# Nanobody variants against a CarD family regulator

The target is a CarD family transcriptional regulator from Spirochaetia.

Target sequence: MPQTKAKKKSAPKSAPKTAPKPAAVQKVKKESVEETGFAEGDYIVYPMHGVGRVTGIQKQTILGNKTLCYILEIQSNKMKVVIPVNKAKETGIRAIIKKTDVKKVTNLLQKDEVDTEEDWKIRYQNNLNKIKSGSIYSVAEVCRNLYKRARDKELSLMEKRLYESAYNLITSEIAIAKGITQEEAGNLISDILS

Starting nanobody, numbered sequentially rather than by an antibody scheme: QVQLQESGGGLVAAGGSLRLSCAASGNISSLYNMGWYRQAPGKERELVASINSEGGTAYADSVKGRFTISRDNAKNTVYLAMASLKPEDTAVYYCAAITINFPGAIIIWAPEDAYWGQGTQVTVSS

Computed backbone of the complex, before any changes:
């Protein structure tokens, strides 16, 4: 009974377009929310992935154990994930920066610093690591350095993608912190960089 | 680019069993999450089961205790063992693969740019 598992190159039209139903929902007590640091409705930052929202807090069976978990929706692509509360901090999930801390980000964007690394591969990896760090300040350094480089040189496709990622990460977080749209945050950041 | 090939669907009587398979190929070095979704006629697509690269699993309530997702990382293949099938399980079952790294998390709703298989029909007769 051997059936050939021939791969077909034709792309399916795909796609689920709608949110799946989440796993079973158990009610979460206020007490559990206070112990975890985040509540349903809170915005958070997931490193590399940007702004998300806690859409639920519920027990899930993870590897045979009932474990209190956040249900997170990532704002940019509507992905939903389940993460144990006790793993969220170690993963680097954090609160949105305070409105009063936005100035620290904008001051960093204005610094007259240049990236002195001449090796393209090392420079790219350093920038990628800064984005992976989850620090808005490290992401802002990437955004600034690539913006300045683009004034004098054409960015590679990979560098353009890093710039776009860094730009979107800081504008989306600043938008939430200031209570403005991401477009308005983008205008703010673009004015500062120019 | 990731390609997914599903197999194992078909017609089965209520109470019966099926085992679905989904093999991933192509640029698979960064596969993080694989999962099964299903869509019945006139209904929205829903999660059935999901498994991350660390072996963490999540299931829809409607299938807990009856379905088991498992993963063979050496073959980049995910399986769905379905037991005690009910007519309500009738649907097209889709495999999804996600290369986005979410350490410690299980993806329960795939992004629009996830990789999808063509789907395999499962029909459970009453």

All structures and binding effects here are computed, and only experiments could confirm them.

## A58V

The binder's A58, in CDR2, makes no steady contact with the target. Binding-wise, the A58V variant is predicted to be improved over the start, and it becomes the reference, the best design so far.

Valine makes no steady contact either. The pose shifts, and the binder's P103 loses its backbone hydrogen bond to target Y46. The contacts do not explain the gain.

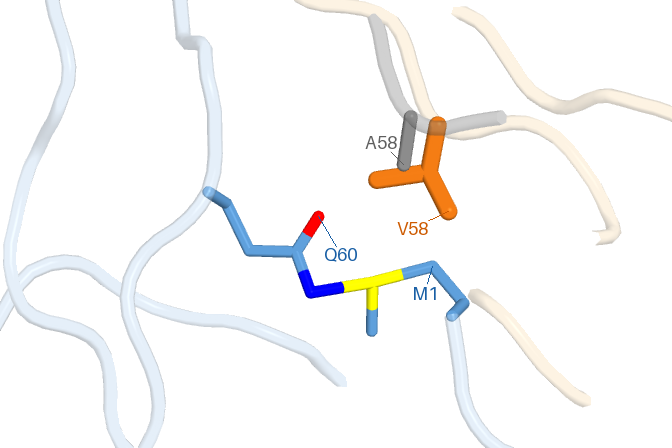
A58V near target M1 and Q60, with the old side chain gray, the new one orange and target residues blue. Only one of the repeated predictions is pictured each time, with dashes for its possible hydrogen bonds; some don't hold up in repeat predictions, and the text doesn't count them.

## W109Y

The binder's W109, in CDR3, rests against target K80 and shares a backbone-to-backbone hydrogen bond with it. Swapping in W109Y is expected to leave an equally good binder, so the reference stands.

In a shifted pose, tyrosine keeps both interactions and also reaches target K78. Either ring can probably lie along the hydrocarbon part of a lysine.

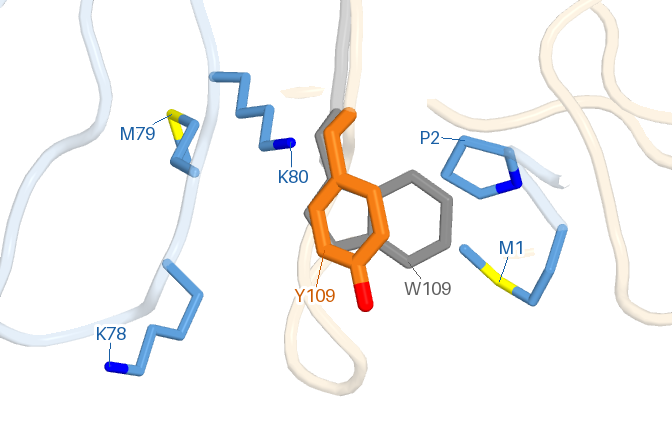
W109Y with target K78, M79 and K80.

## I100W

In the reference, the binder's CDR3 residue I100 sits against target H49. The I100W variant is modelled as an equally effective binder and is not kept.

The pose moves, but tryptophan still meets target H49. The position seems to have room for a larger hydrophobic side chain without rewarding it.

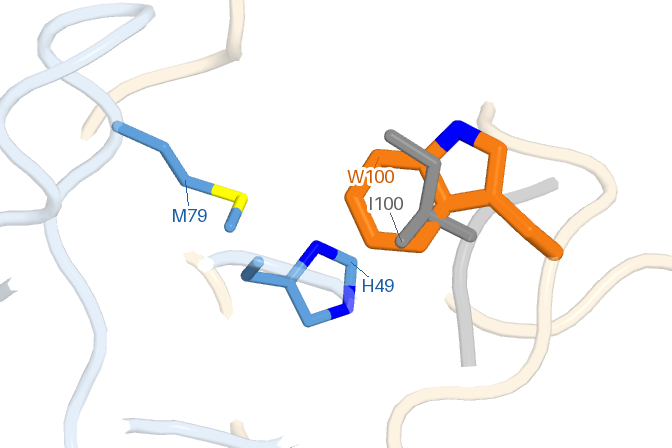
I100W with target H49 and M79, the old binder laid onto the new pose.

## A105L and I107F

In the binder's CDR3, A105 touches target I83, while I107 lies against target M79 and V81. Predicted binding is severely impaired with A105L and I107F, and both are dropped.

The variant cannot be placed on the target with confidence. Both changes add bulk against the same target strand, so crowding is plausible, though either could be responsible.

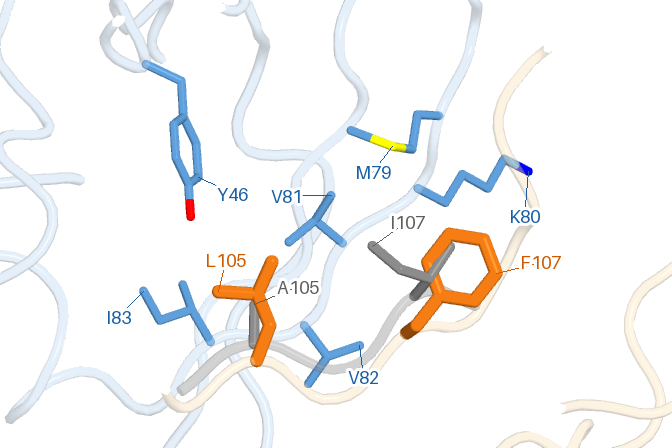
A105L and I107F with target Y46 and M79 through I83.

## I100R and A105P

The binder's I100 contacts target H49, and its A105 contacts target I83. Swapping in I100R and A105P is predicted to leave a far weaker binder, so the reference is unchanged.

No reliable pose emerges. Arginine brings charge to a position where isoleucine and tryptophan both serve. Proline restricts the backbone and removes its amide hydrogen, just before the stretch of CDR3 that pairs with the target. Either could disrupt the fit.

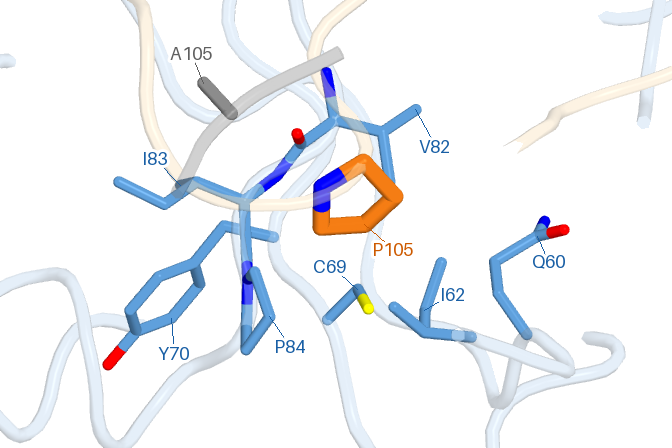
A105P with target V82, I83 and P84, the variant laid onto the earlier design's pose.

## V58Y and W109D

The binder's V58 has no steady partner, while its W109 lies against target K80 and bonds to that residue's backbone. With V58Y and W109D, the variant is computed to be a stronger binder and becomes the reference.

Tyrosine reaches target Q60 and V82, giving CDR2 a foothold. Aspartate stays against target K80 but loses the backbone bond, and no salt bridge appears. Elsewhere, binder P103 regains its bond to target Y46, while binder I108 and P111 lose touch with target V81 and N77, respectively. The tyrosine's reach is a plausible source of the gain, but its effect is not isolated.

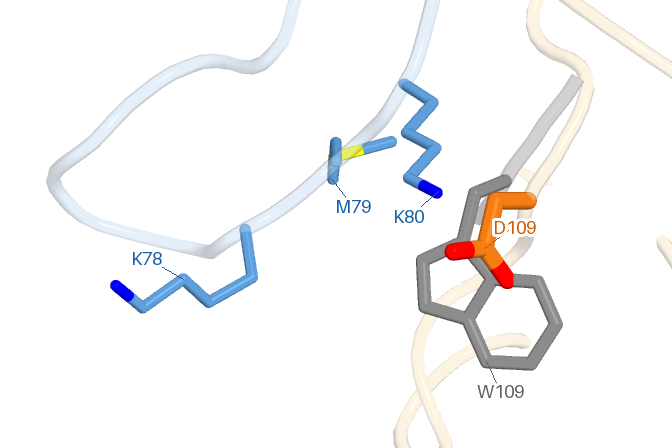
W109D with target K78, M79 and K80.

## N101D and D109W

The binder's N101, in CDR3, makes a backbone hydrogen bond to target H49, and its D109 leans on target K80. Binding-wise, the variant with N101D and D109W is predicted to be about unchanged, and neither change is carried forward.

D101 keeps the bond, as suits an interaction made through the backbone. Tryptophan's return restores the backbone bond to target K80 and the lost contacts of binder I108 and P111, while the bond from binder P103 to target Y46 disappears again. These arrangements look comparable, hinting that Y58 matters more than D109, although N101D clouds the comparison.

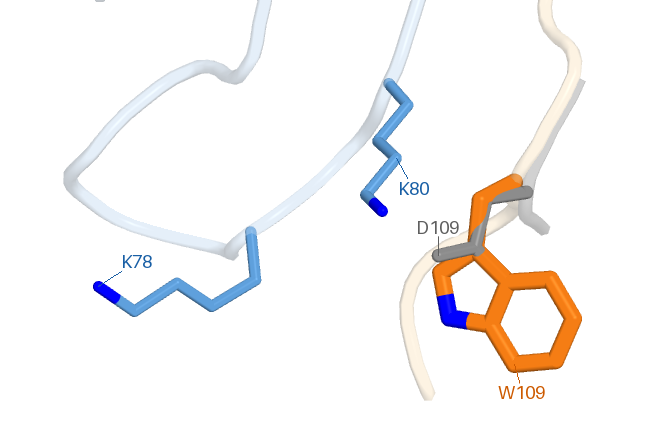
D109W with target K78 and K80.

## P103V

The backbone of the binder's P103, in CDR3, forms hydrogen bonds to target Y46 and to T91, on a target helix. Swapping in P103V is expected to leave a much weaker binder, and proline stays.

Valine keeps the bond to target Y46 but loses the one to T91. Proline's ring probably holds the loop in a shape that serves both partners, which would explain why the side chain matters so much at a backbone contact.

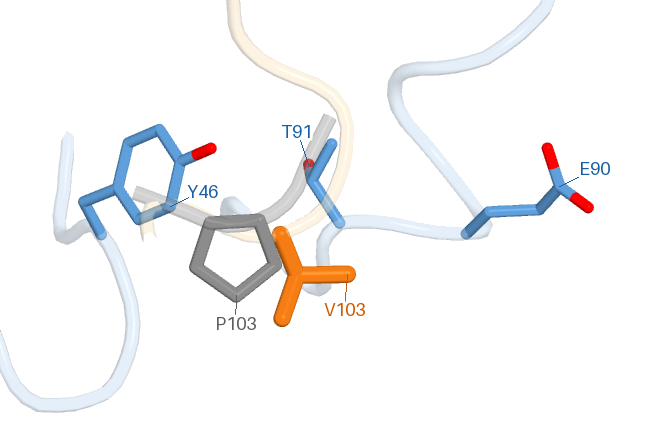
P103V with target Y46, E90 and T91.

## I106V and E112S

In the binder's CDR3, I106 pairs backbone to backbone with target V82, and E112 has no steady contact. As a variant of the reference, I106V with E112S is a stronger binder in the prediction, and both changes are carried forward.

Valine, also branched and well suited to strands, keeps the pairing, and serine finds no steady partner. The new feature is a salt bridge from the binder's E54, in CDR2, to K87 on a target helix. A small adjustment in fit may allow it, but neither change can be credited alone.

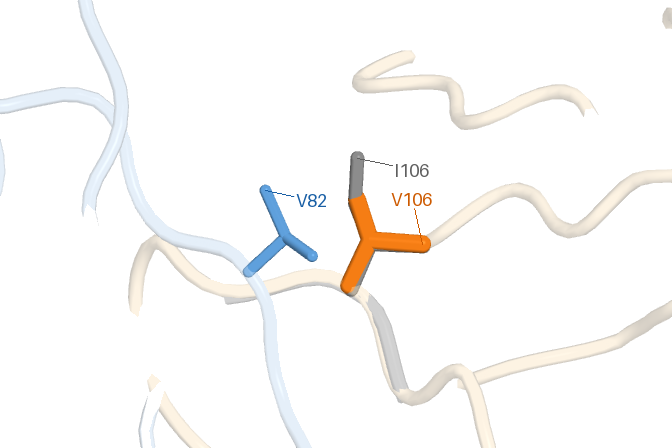
I106V with target V82.

## F102D and P111L

The binder's F102, in CDR3, nestles among target Y46, H49, I74, M79 and V81, and its P111, later in the loop, touches target M79. Modelled binding is heavily impaired with F102D and P111L, so the reference holds.

The complex has no trustworthy pose. Burying aspartate in a largely hydrophobic pocket should be costly, and losing proline may also loosen the loop. The two effects cannot be separated.

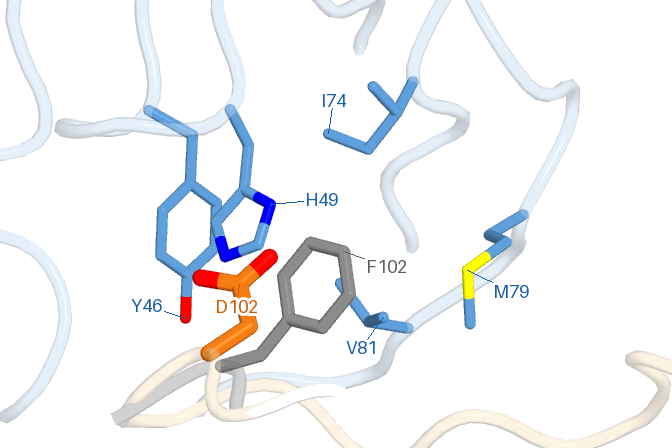
F102D with target Y46, H49, I74, M79 and V81, the variant laid onto the earlier design's pose.

## E54R and P111I

The binder's E54 forms the salt bridge with target K87, and its P111 rests on target M79. Swapping in E54R and P111I is predicted to leave a far weaker binder, and neither is kept.

Arginine only grazes target L63, and isoleucine has no steady contact. Binder A110 and D113 now meet target M79, and binder D109 gains a backbone bond to target K80, but binder A105 leaves target I83. Reversing the charge opposite a lysine is a likely cost, and the rearranged loop may be another.

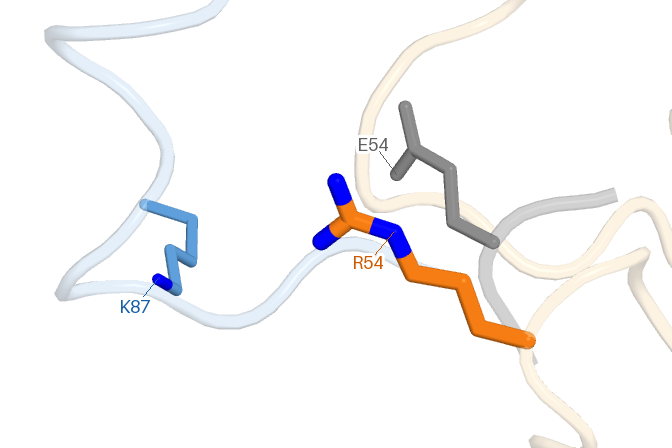
E54R with target K87.

## Y58F and G104A

The binder's Y58 lies against target Q60 and V82, while its G104, in CDR3, only brushes target V82, I83, P84, K87 and T91. The variant with Y58F and G104A is computed to be a weaker binder and is set aside.

Phenylalanine keeps the tyrosine's partners, and alanine presses on target I83 and K87. However, the salt bridge to target K87 and the bond from binder P103 to target T91 both vanish. The added methyl may push the loop off the helix, though the missing tyrosine hydroxyl could also matter.

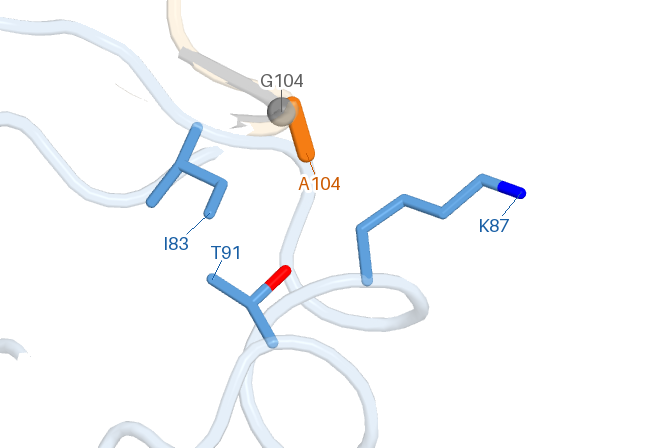
G104A with target I83, K87 and T91.

## F102M and I108L

The binder's F102 fills the pocket around target Y46 and I74. Its I108, in CDR3, bonds to the backbone of target K80 and lies against K80 and V82. Binding-wise, the variant with F102M and I108L is predicted to be impaired, and the reference remains.

Methionine touches the same pocket residues. Leucine keeps the isoleucine's interactions and adds target V81, while binder P111 leaves target M79. A flexible chain may fill the pocket less well than a ring, or leucine may support the strand pairing less well.

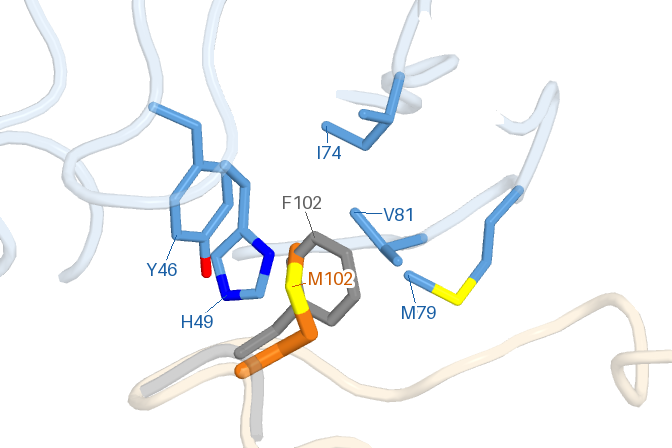
F102M with target Y46, H49, I74, M79 and V81.

## Y58L and P111R

The binder's Y58 contacts target Q60 and V82, and its P111 contacts target M79. Swapping in Y58L and P111R is expected to leave a weaker binder, so both are discarded.

Leucine retains the tyrosine's partners, while arginine lies against target K78, bringing like charges together. Binder I107, D109 and D113 gain interactions with target V81, K80 and M79, respectively, but binder I100 loses target M79. These additions apparently do not offset the loss of the aromatic ring, the proline or both.

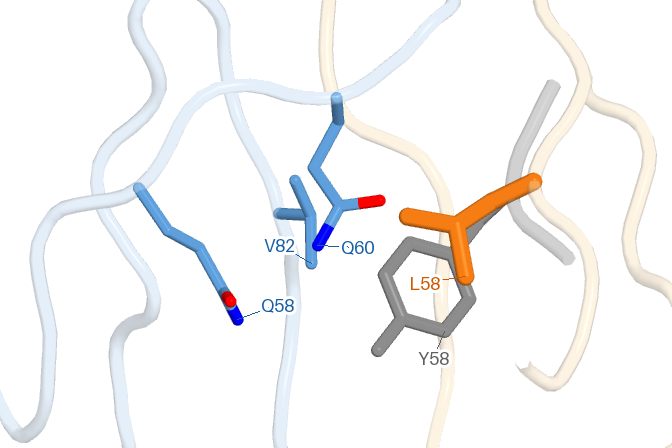
Y58L with target Q58, Q60 and V82.

## Y58Q and F102M

The binder's Y58 spans target Q60 and V82, and its F102 occupies the hydrophobic pocket. As a variant of the reference, Y58Q with F102M is a much weaker binder by prediction and is not adopted.

Glutamine touches only target V82, while methionine keeps the pocket contacts. The pose shifts, breaking the salt bridge to target K87 and the hydrogen bond to target T91. The drop exceeds that of F102M with I108L, suggesting that a polar, flexible residue at binder position 58 adds a cost of its own.

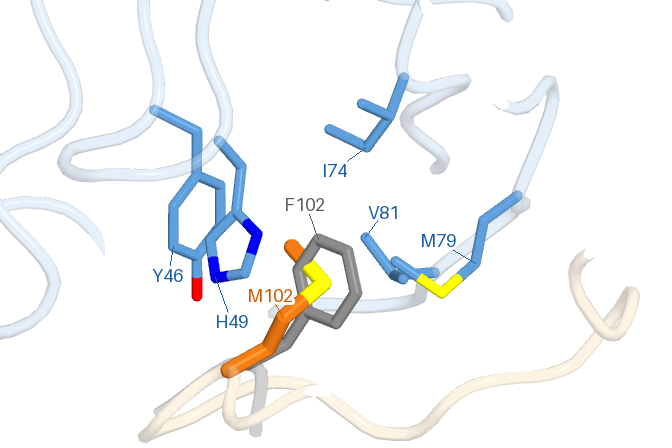
F102M with target Y46, H49, I74, M79 and V81.

## The final design

The best design overall carries A58Y, I106V, W109D and E112S. It has a confidently modelled interface and is predicted to bind far better than the start.

Final sequence: QVQLQESGGGLVAAGGSLRLSCAASGNISSLYNMGWYRQAPGKERELVASINSEGGTYYADSVKGRFTISRDNAKNTVYLAMASLKPEDTAVYYCAAITINFPGAVIIDAPSDAYWGQGTQVTVSS

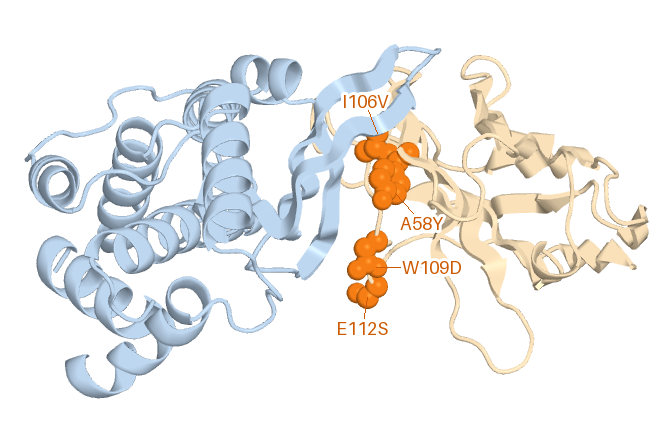
The final complex, with the target pale blue, the binder pale orange and side chains that differ from the start as orange spheres.

## What the target wants

The predictions favor a CDR3 that runs along a target strand, with binder V106 and I108 pairing with the backbones of target V82 and K80. Branched hydrophobic side chains suit this stretch, including binder I107 against target M79. Binder F102 supplies an aromatic ring to the pocket of target Y46, H49, I74, M79 and V81. After it, the models favor a rigid P103, bonded to target Y46 and T91, then a small G104 and A105. Binder P111 covers target M79, and every variant replacing it fares worse, though always alongside another change.

In CDR2, the predictions favor tyrosine at 58, against target Q60 and V82, and an acidic residue at 54, opposite target K87. Binder position 109 appears tolerant, 100 accepts a larger hydrophobic residue, and 101 seems to accept aspartate.

The clearest single change to avoid is P103V. Evidence from paired changes also argues against charge at binder 100 or 102, methionine at 102, a positive residue at 54, and extra bulk at 104, 105 or 107.